Designing a Minibinder Against UPF0102 Protein AFM12_07820: A Case Study

The target is UPF0102 protein AFM12_07820 from Spirosomataceae, possibly one domain of it: MAKNKRKVGEKGEQWAVDFLVAKGYEIIERNYQASRYEIDIIARQGEWLVFVEVKLRGDQDHGLPEDNAGKAKQNFLIKGADIYLNQNDWDGKVRFDLIAITVRPFEIVHFEDAFY

The starting design is a minibinder of 75 residues: MSAEELYKEMEKLYKIIKKNPPDSEKRKKAVKELKKDFGEFARLYLRDKKKVKTEDFIKFTLKVAEIEVEELLNQ

This is the structural model for those sequences.
């Protein structure tokens, strides 16, 4: 049981990557780390540089209040993106997306421009 | 195989997979073949998007992921 949940967790980012590629995104970086900040996926869509957080929800339908972690984690992601942008010239647009994945039933939901 | 032939074959394989229990040999064989066909379908899409509809590629990207989740949760 714990082994299967860990394997599902490890696959979540790959499912998000595959989904983005299928939608026409170019994957620039995965698991980018700068200082204490982490970004799951950095992708490009035309003139947009997109910083993506992947959230894997459990296989239970409990209706948990979520995304309180979202505010602190969003700020964490934004700071990581700032470091990335200072190190990589980008003169286009910047966007922050959330990809939420559930496993029972399997579903991927992509929230474009989910925070800033 | 052409993109259209691959799509039809993948639909057939998906139906077989959903009709058979996890761990059955029939399902295991069909999953292996679906992943192979999807690999070729993906290569066609990425090299020449005119040959594969984007919606079809997204559809099977999600179907393959769904099957993988089911396999992992039933181990």
């Amino acid at each position: 049981m714990a082994k299967n949940k860990r394997k599902v967790g490890e696959k979540g980012e790959q499912w998000a990557v595959d989904f983005l590629v299928a939608k026409g995104y170019e994957i620039i970086e995965r698991n980018y780390q700068a200082s204490r900040y982490e970004i799951d996926i950095i992708a490009r869509q035309g003139e947009w540089l997109v910083f993506v957080e992947v959230k894997l929800r459990g296989d239970q339908d409990h209706g948990l209040p979520e995304d309180n972690a979202g505010k602190a984690k969003q700020n964490f992601l934004i700071k990581g993106a700032d470091i990335y942008l200072n190190q990589n010239d980008w003169d286009g647009k910047v966007r922050f997306d959330l990809i939420a994945i559930t496993v029972r039933p399997f579903e991927i939901v992509h929230f474009e421009d989910a925070f800033y | 195989m052409s993109a259209e032939e691959l799509y039809k074959e993948m639909e057939k394989l998906y139906k077989i997979i959903k009709k058979n229990p996890p761990d059955s040999e029939k399902r295991k064989k069909a999953v292996k073949e679906l992943k192979k066909d999807f690999g070729e379908f993906a290569r066609l899409y990425l090299r020449d998007k005119k040959k594969v509809k984007t919606e079809d590629f997204i559809k099977f990207t999600l179907k393959v992921a769904e099957i993988e989740v089911e396999e992992l949760l039933n181990q």

The binding outcomes below are judged from the interfaces of predicted structures, so structures and outcomes alike are computed, not measured.

Trial 1. The mutation is V69N, in the binder's third helix. It ranks better than the starting design and becomes the best design so far. Val69 packs against the target's Trp15, Val103 and Phe106. Asn69 keeps all three contacts, and its side chain adds a hydrogen bond to the backbone of the target's Val103. The binder's Leu72 loses its contact with the target's Trp15. The likely reason for the gain is that asparagine is close to valine in size but can also hydrogen-bond, so it adds a polar contact without giving up the packing.

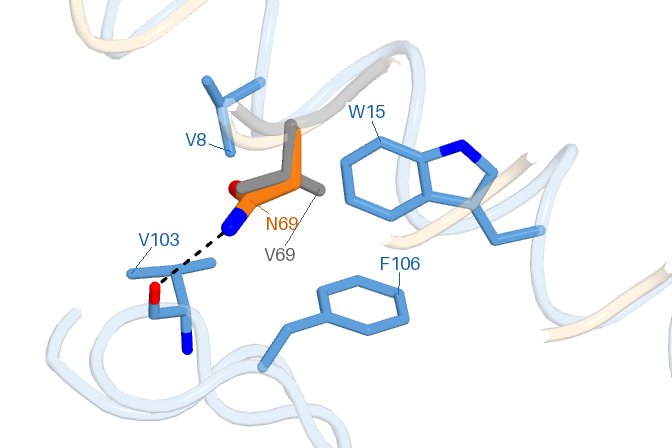
Close-up of V69N, with the old side chain in gray, the new one in orange and the target's Val8, Trp15, Val103 and Phe106 in blue. Here and below, any dashes link polar atoms that lie close in one sampled model; a bond that most other predictions lack is treated as absent in the text.

Trial 2. L72T shortens a side chain near the end of the same helix. Predicted binding is strongly reduced, and the V69N design remains the best so far. Leu72 lies against the target's Lys7, Val8 and Lys11, while its backbone hydrogen-bonds to the target's Asn4. With Thr72 the binder can no longer be placed with confidence, so there are no new contacts to compare. Threonine is smaller and more polar than leucine, and probably fills this greasy contact poorly.

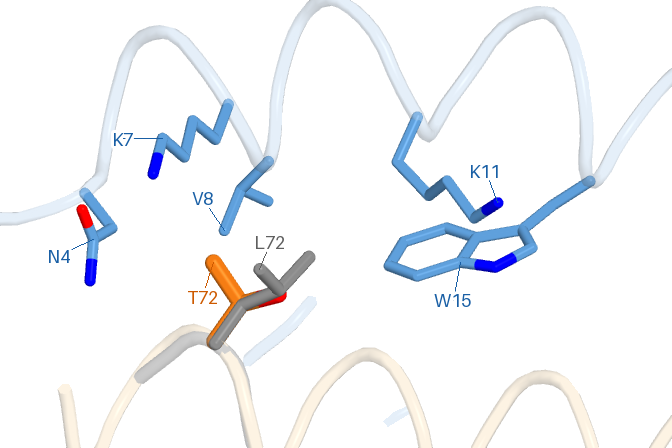
Close-up of L72T, the variant laid onto the earlier design's pose, with the target's Asn4, Lys7, Val8, Lys11 and Trp15.

Trial 3. E68I replaces an acidic residue of helix 3 with a hydrophobic one. It is predicted to destabilize the complex severely and is not carried forward. Glu68 forms a salt bridge with the target's Lys11, and it both hydrogen-bonds to and packs against the target's Trp15. Isoleucine has no charge and no polar group in its side chain, so it can replace neither the salt bridge nor a side-chain hydrogen bond. That loss is the probable cause, although the variant yields no reliable interface to inspect.

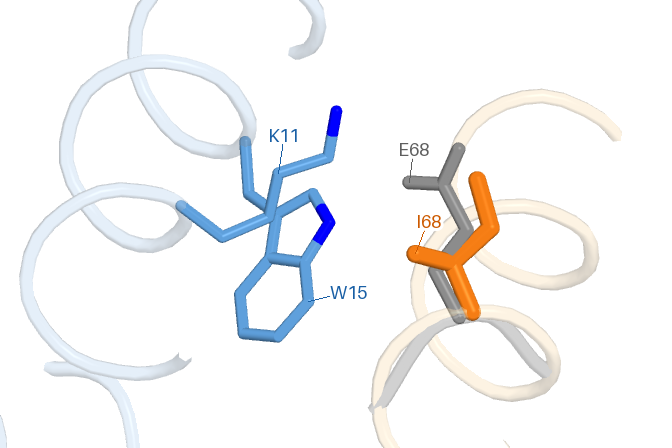
Close-up of E68I, the variant laid onto the earlier design's pose, with the target's Lys11 and Trp15.

Trial 4. T61L enlarges a side chain about two turns before Glu68. The variant ranks far worse, leaving the best design so far as it was. Thr61 packs against the target's Asp18 and Ala22, one acidic residue and one very small one. No trustworthy placement comes back for Leu61. Leucine is bulkier than threonine and lacks its hydroxyl, and either difference could be unwelcome beside these two neighbors; this trial cannot separate them.

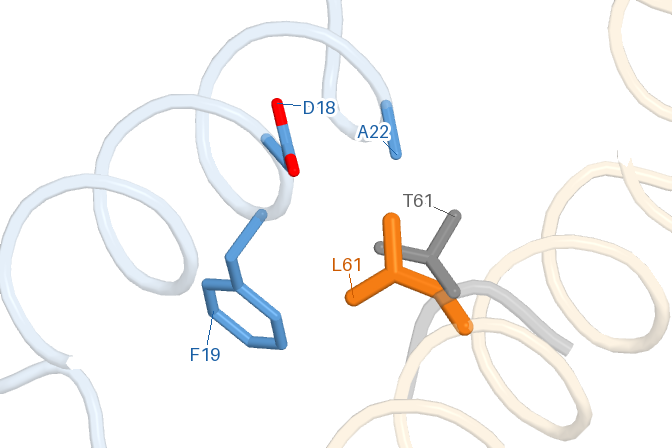
Close-up of T61L, with the target's Asp18, Phe19 and Ala22.

Trial 5. L73K puts a positive charge near the end of helix 3. Predicted affinity falls steeply, and the mutation is dropped. In the best design so far, Leu73 rests against the target's Arg104. Lysine brings a second positive charge close to that arginine, and like charges repel, which is a plausible reason for the loss. The prediction does not settle on a binding arrangement for Lys73, so the repulsion is inferred rather than seen.

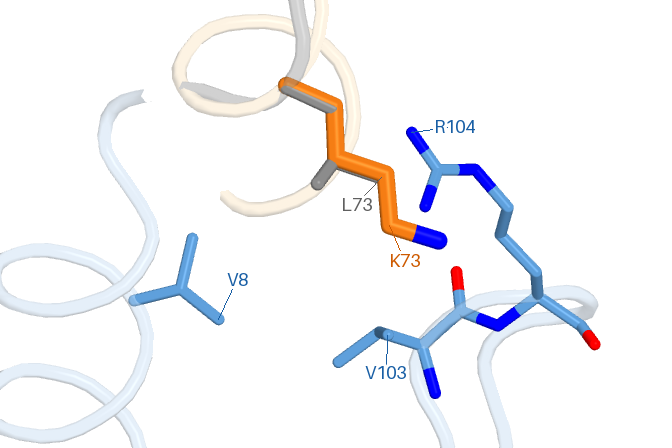
Close-up of L73K, the variant laid onto the earlier design's pose, with the target's Val8, Val103 and Arg104.

Trial 6. Q75R changes the binder's last residue, which sits in a loop after helix 3. It is expected to reduce affinity by a wide margin, so glutamine stays. Gln75 makes only slight contact with the target's Asn4, and the modelled interface with arginine is too uncertain to read. So small a contact does not explain so large a loss. One possibility is charge: the target's chain around Asn4 is rich in lysine and arginine, and may disfavor another positive residue.

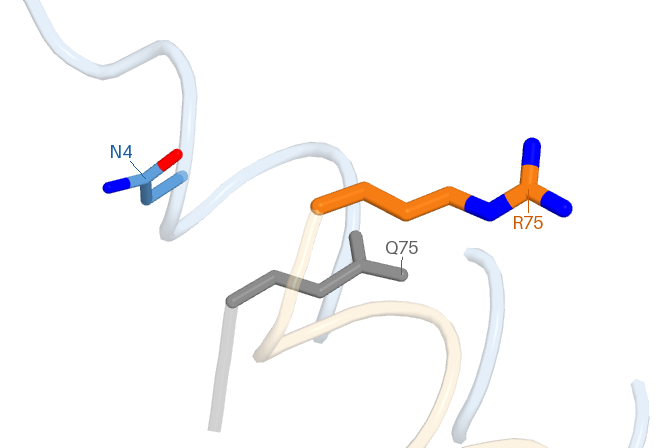
Close-up of Q75R, with the target's Asn4.

Trial 7. E66R reverses the charge of a residue in helix 3. The outcome is a large drop in predicted binding, and the best design so far is kept. Glu66 packs against the target's Phe106, its only listed contact. Arg66 gives no dependable pose. The change swaps a negative side chain for a longer, positive one, and the charge may matter here, but a single contact with an uncharged phenylalanine does not show why.

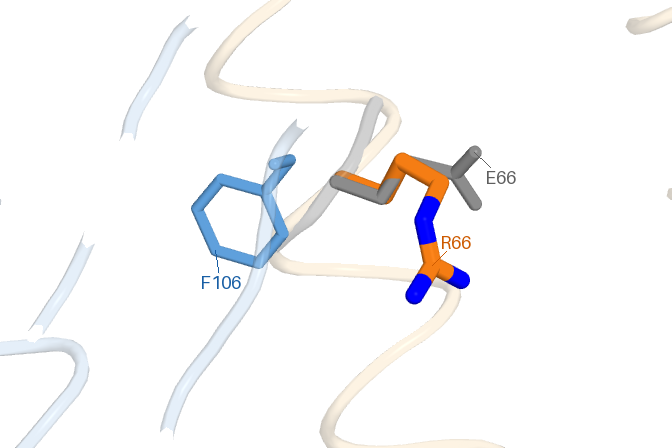
Close-up of E66R, with the target's Phe106.

Trial 8. I58W places a much larger, aromatic side chain near the start of helix 3. The variant ranks far worse, and Ile58 is retained. Ile58 packs against the target's Ala22 and Lys23. The complex with Trp58 is not predicted with any confidence. Size is the likeliest problem: tryptophan needs far more room than isoleucine, and a surface that suits the smaller side chain may have none to spare.

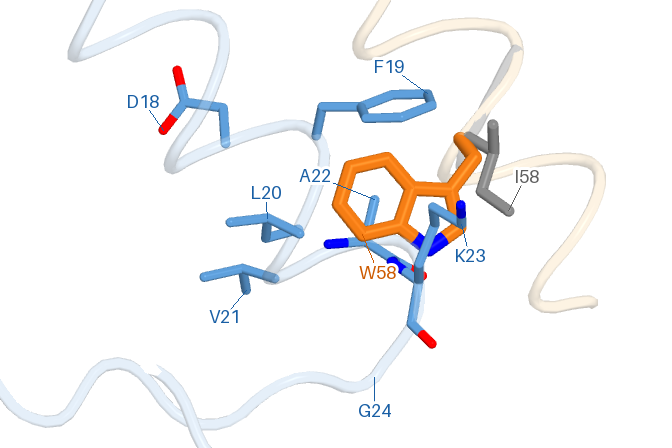
Close-up of I58W, the variant laid onto the earlier design's pose, with the target's Asp18, Phe19, Leu20, Val21, Ala22, Lys23 and Gly24.

Trial 9. L73W returns to position 73, this time with a large aromatic residue. Predicted binding is essentially unchanged, so the mutation is not adopted. Leu73 touches the target's Arg104; Trp73 keeps that contact and adds the target's Asn4 and Val8. The binder's Leu72 also packs against the target's Trp15 in this model. The extra contacts bring no predicted gain. Tryptophan, unlike the lysine of trial 5, is uncharged and largely hydrophobic, which may be why it is tolerated.

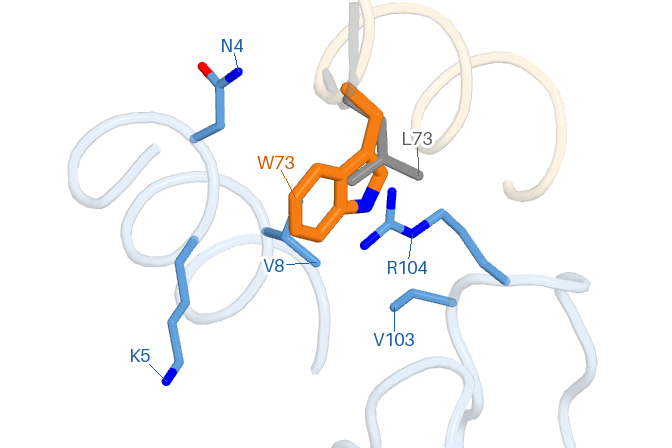
Close-up of L73W, with the target's Asn4, Lys5, Val8, Val103 and Arg104.

Trial 10. N69L makes position 69 hydrophobic again, now with leucine. The variant ranks worse, and Asn69 stays in the best design so far. Asn69 packs against the target's Trp15, Val103 and Phe106 and hydrogen-bonds to the backbone of Val103. Leu69 keeps the packing and adds the target's Val8, but the hydrogen bond disappears. The binder's Leu73 also loses its contact with the target's Arg104. As leucine's side chain cannot hydrogen-bond, the missing polar contact probably outweighs the added packing, in line with trial 1.

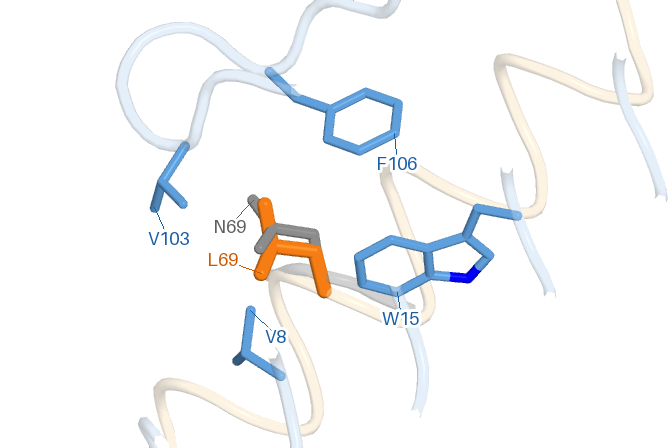
Close-up of N69L, with the target's Val8, Trp15, Val103 and Phe106.

Trial 11. E66W offers an aromatic side chain to the target's Phe106. It is predicted to destabilize the complex strongly and is set aside. Glu66 already packs against that phenylalanine, and a second aromatic ring might seem a natural partner for it. Yet no settled interface is predicted with Trp66. Like arginine in trial 7, tryptophan removes the negative charge, which may be what counts, though its bulk could also contribute.

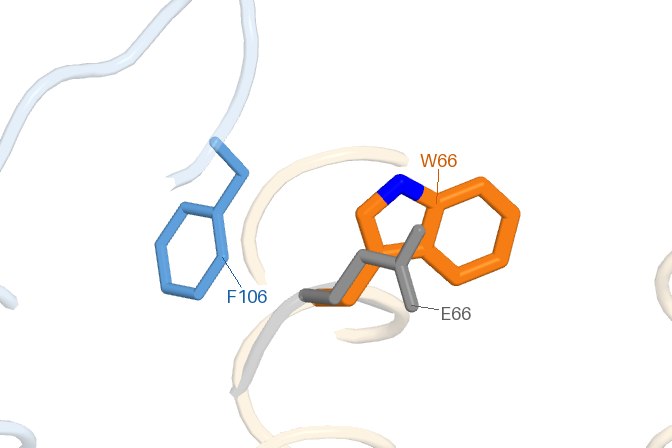
Close-up of E66W, with the target's Phe106.

Trial 12. L73Q gives position 73 a polar but uncharged side chain. Predicted affinity falls sharply, and Leu73 remains. Leucine's contact here is with the target's Arg104, and the model with Gln73 is too unsure to supply a replacement. Glutamine carries no charge, so repulsion cannot be the cause this time. Its polarity is the more likely fault, which would also fit the failure of lysine and the tolerance of tryptophan.

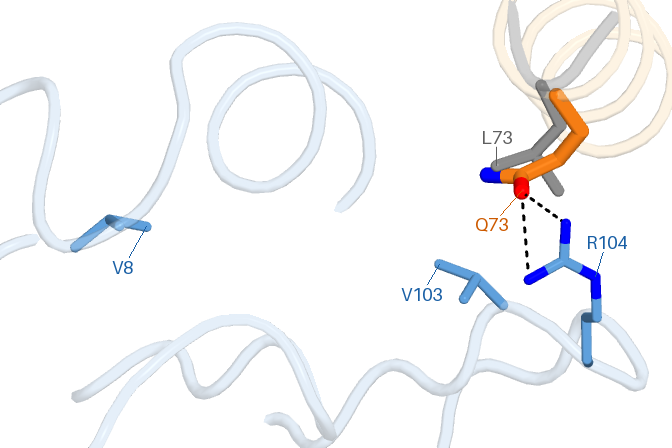
Close-up of L73Q, with the target's Val8, Val103 and Arg104.

Trial 13. T61S trims threonine by one methyl group and keeps the hydroxyl. Even so, the variant ranks far worse, and the best design so far does not change. Thr61 packs against the target's Asp18 and Ala22; with Ser61, the predicted pose is no longer reliable. Since serine retains the hydroxyl, that group alone is evidently not enough in the model. The lost methyl group may matter for packing, although so large an effect from so small a change deserves caution.

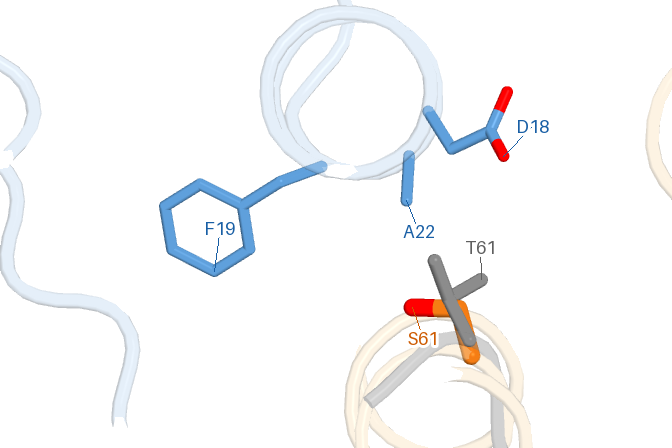
Close-up of T61S, the variant laid onto the earlier design's pose, with the target's Asp18, Phe19 and Ala22.

Trial 14. L62I exchanges one hydrophobic residue of helix 3 for its isomer. It is expected to enhance affinity, and the V69N/L62I design becomes the best so far. Leu62 packs against the target's Phe19 and Ile108, whereas Ile62 keeps only Phe19. The contacts therefore do not explain the improvement, since one is lost and none is gained. What can be said is that the two side chains match in size and hydrophobicity and differ in shape, so shape may be what helps.

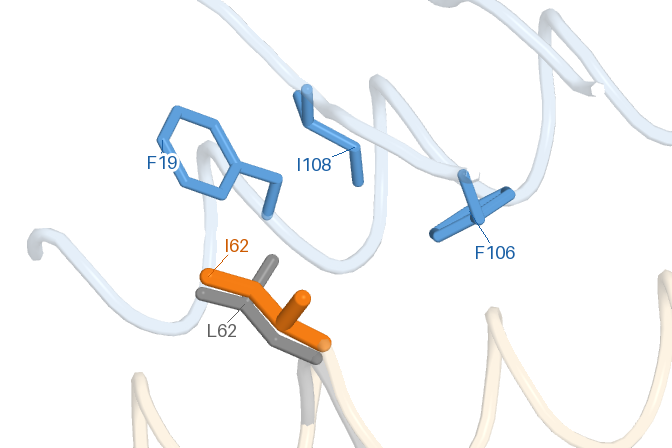
Close-up of L62I, with the target's Phe19, Phe106 and Ile108.

Trial 15. L73I tries the same exchange of isomers at position 73. Here predicted binding is reduced, though less drastically than with lysine or glutamine, and leucine is kept. Leu73 packs against the target's Val8 and Arg104; Ile73 holds on to Arg104 but loses Val8. Isoleucine is as hydrophobic as this position seems to require, so its different shape, which no longer reaches the valine, is the probable weakness.

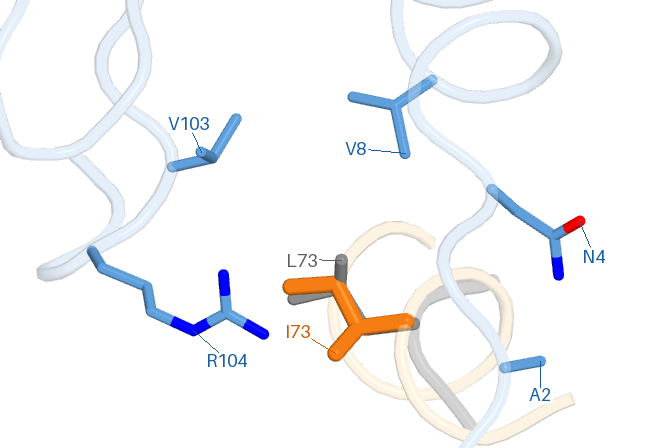
Close-up of L73I, with the target's Ala2, Asn4, Val8, Val103 and Arg104.

Trial 16. E66I puts a medium-sized hydrophobic residue at position 66. The variant ranks far worse, so Glu66 stays. Glutamate's contact is again with the target's Phe106, and Ile66 leaves the binding mode undefined. Arginine, tryptophan and isoleucine differ widely in size and character, but all three lack glutamate's negative charge. That shared loss is the simplest inference, even though no positively charged partner appears among the listed contacts.

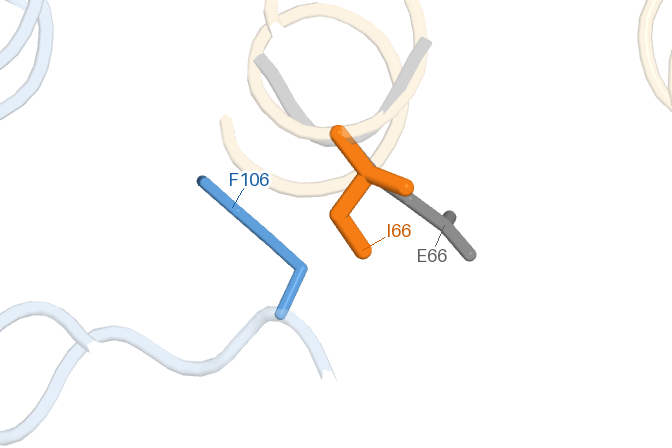
Close-up of E66I, the variant laid onto the earlier design's pose, with the target's Phe106.

Trial 17. T61L is tested again, now in the background that carries Ile62. Predicted binding is once more greatly reduced, and the mutation is rejected. Thr61 still packs against the target's Asp18 and Ala22, and Leu61 still yields no firm placement. The change next door has not made leucine acceptable. Together with the serine result, this suggests that threonine's combination of size and polarity suits the site.

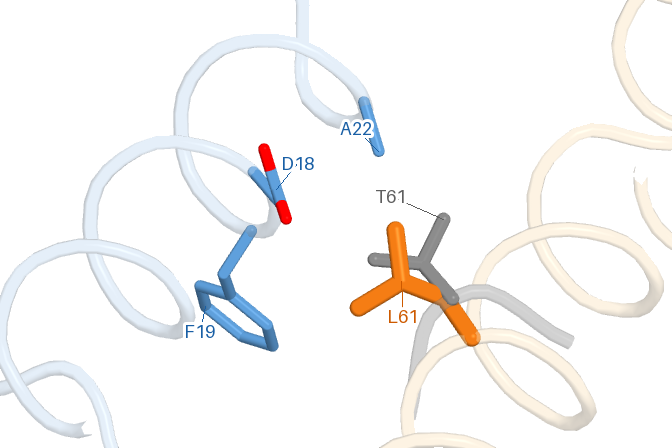
Close-up of T61L in the later design, with the target's Asp18, Phe19 and Ala22.

Trial 18. F38H replaces an aromatic residue in the binder's second helix, away from the contacts described so far. It ranks better and is carried forward. Neither Phe38 nor His38 has a steady contact with the target, so the interface offers no explanation. Histidine is more polar than phenylalanine, and any benefit may act through the binder itself, but nothing in the contacts tests that idea.

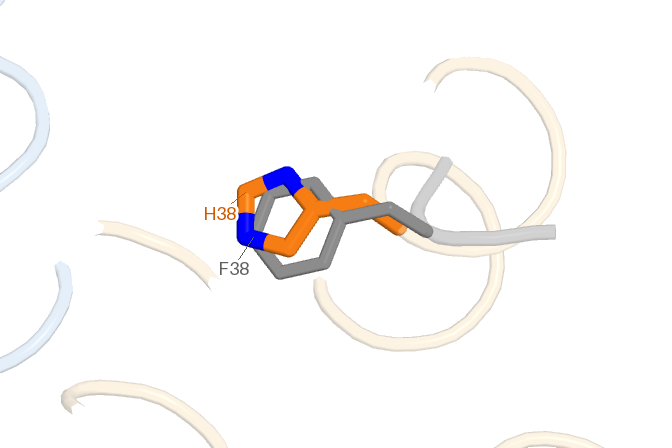
Close-up of F38H, where no target residue is close enough to be drawn.

The overall best is the design from trial 18, which carries V69N/L62I/F38H and ranks far better than the starting design: MSAEELYKEMEKLYKIIKKNPPDSEKRKKAVKELKKDHGEFARLYLRDKKKVKTEDFIKFTIKVAEIENEELLNQ

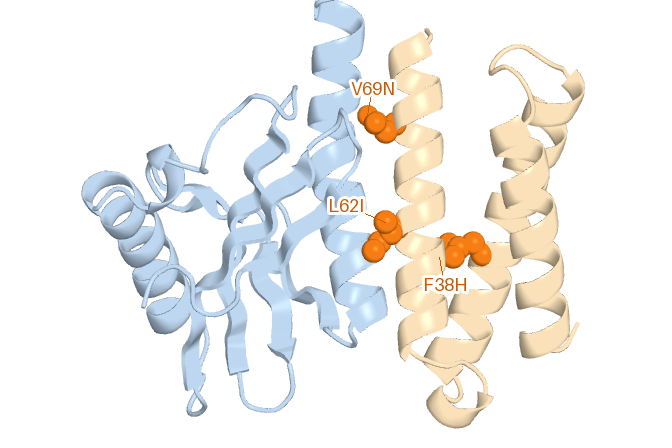
The whole final complex, with the target in pale blue, the binder in pale orange and the side chains that differ from the start as orange spheres.

What this target wants from a binder, as far as the predictions go, is one well-fitted helix. Helix 3 carries nearly the whole modelled interface, and most substitutions along it are costly.

At position 69, the predictions favor asparagine, which packs near the target's Trp15 and Phe106 while hydrogen-bonding to the backbone of Val103; valine and leucine pack there too, but rank lower. Position 68 appears to need an acidic side chain for the target's Lys11, though only isoleucine was tried against it. Position 66 also favors glutamate over arginine, tryptophan and isoleucine, for reasons its contact with Phe106 leaves open.

Position 73 wants a hydrophobic side chain: leucine and tryptophan rank alike, isoleucine is worse, and lysine and glutamine are far worse. Position 72 favors leucine over threonine beside the target's Lys7, Val8 and Lys11. Position 61 favors threonine over both leucine and serine near Asp18 and Ala22, and position 58 favors isoleucine over bulky tryptophan. At position 62, isoleucine is preferred to leucine against Phe19, without a clear cause.

The things to avoid are added positive charge near Arg104 or the target's lysine-rich start, loss of the acidic residues at 66 and 68, and extra bulk beside Ala22. More contacts do not guarantee a better prediction, as L73W and N69L show, and F38H is a reminder that a predicted gain can arise away from the interface. Whether any of these designs binds in reality remains unknown.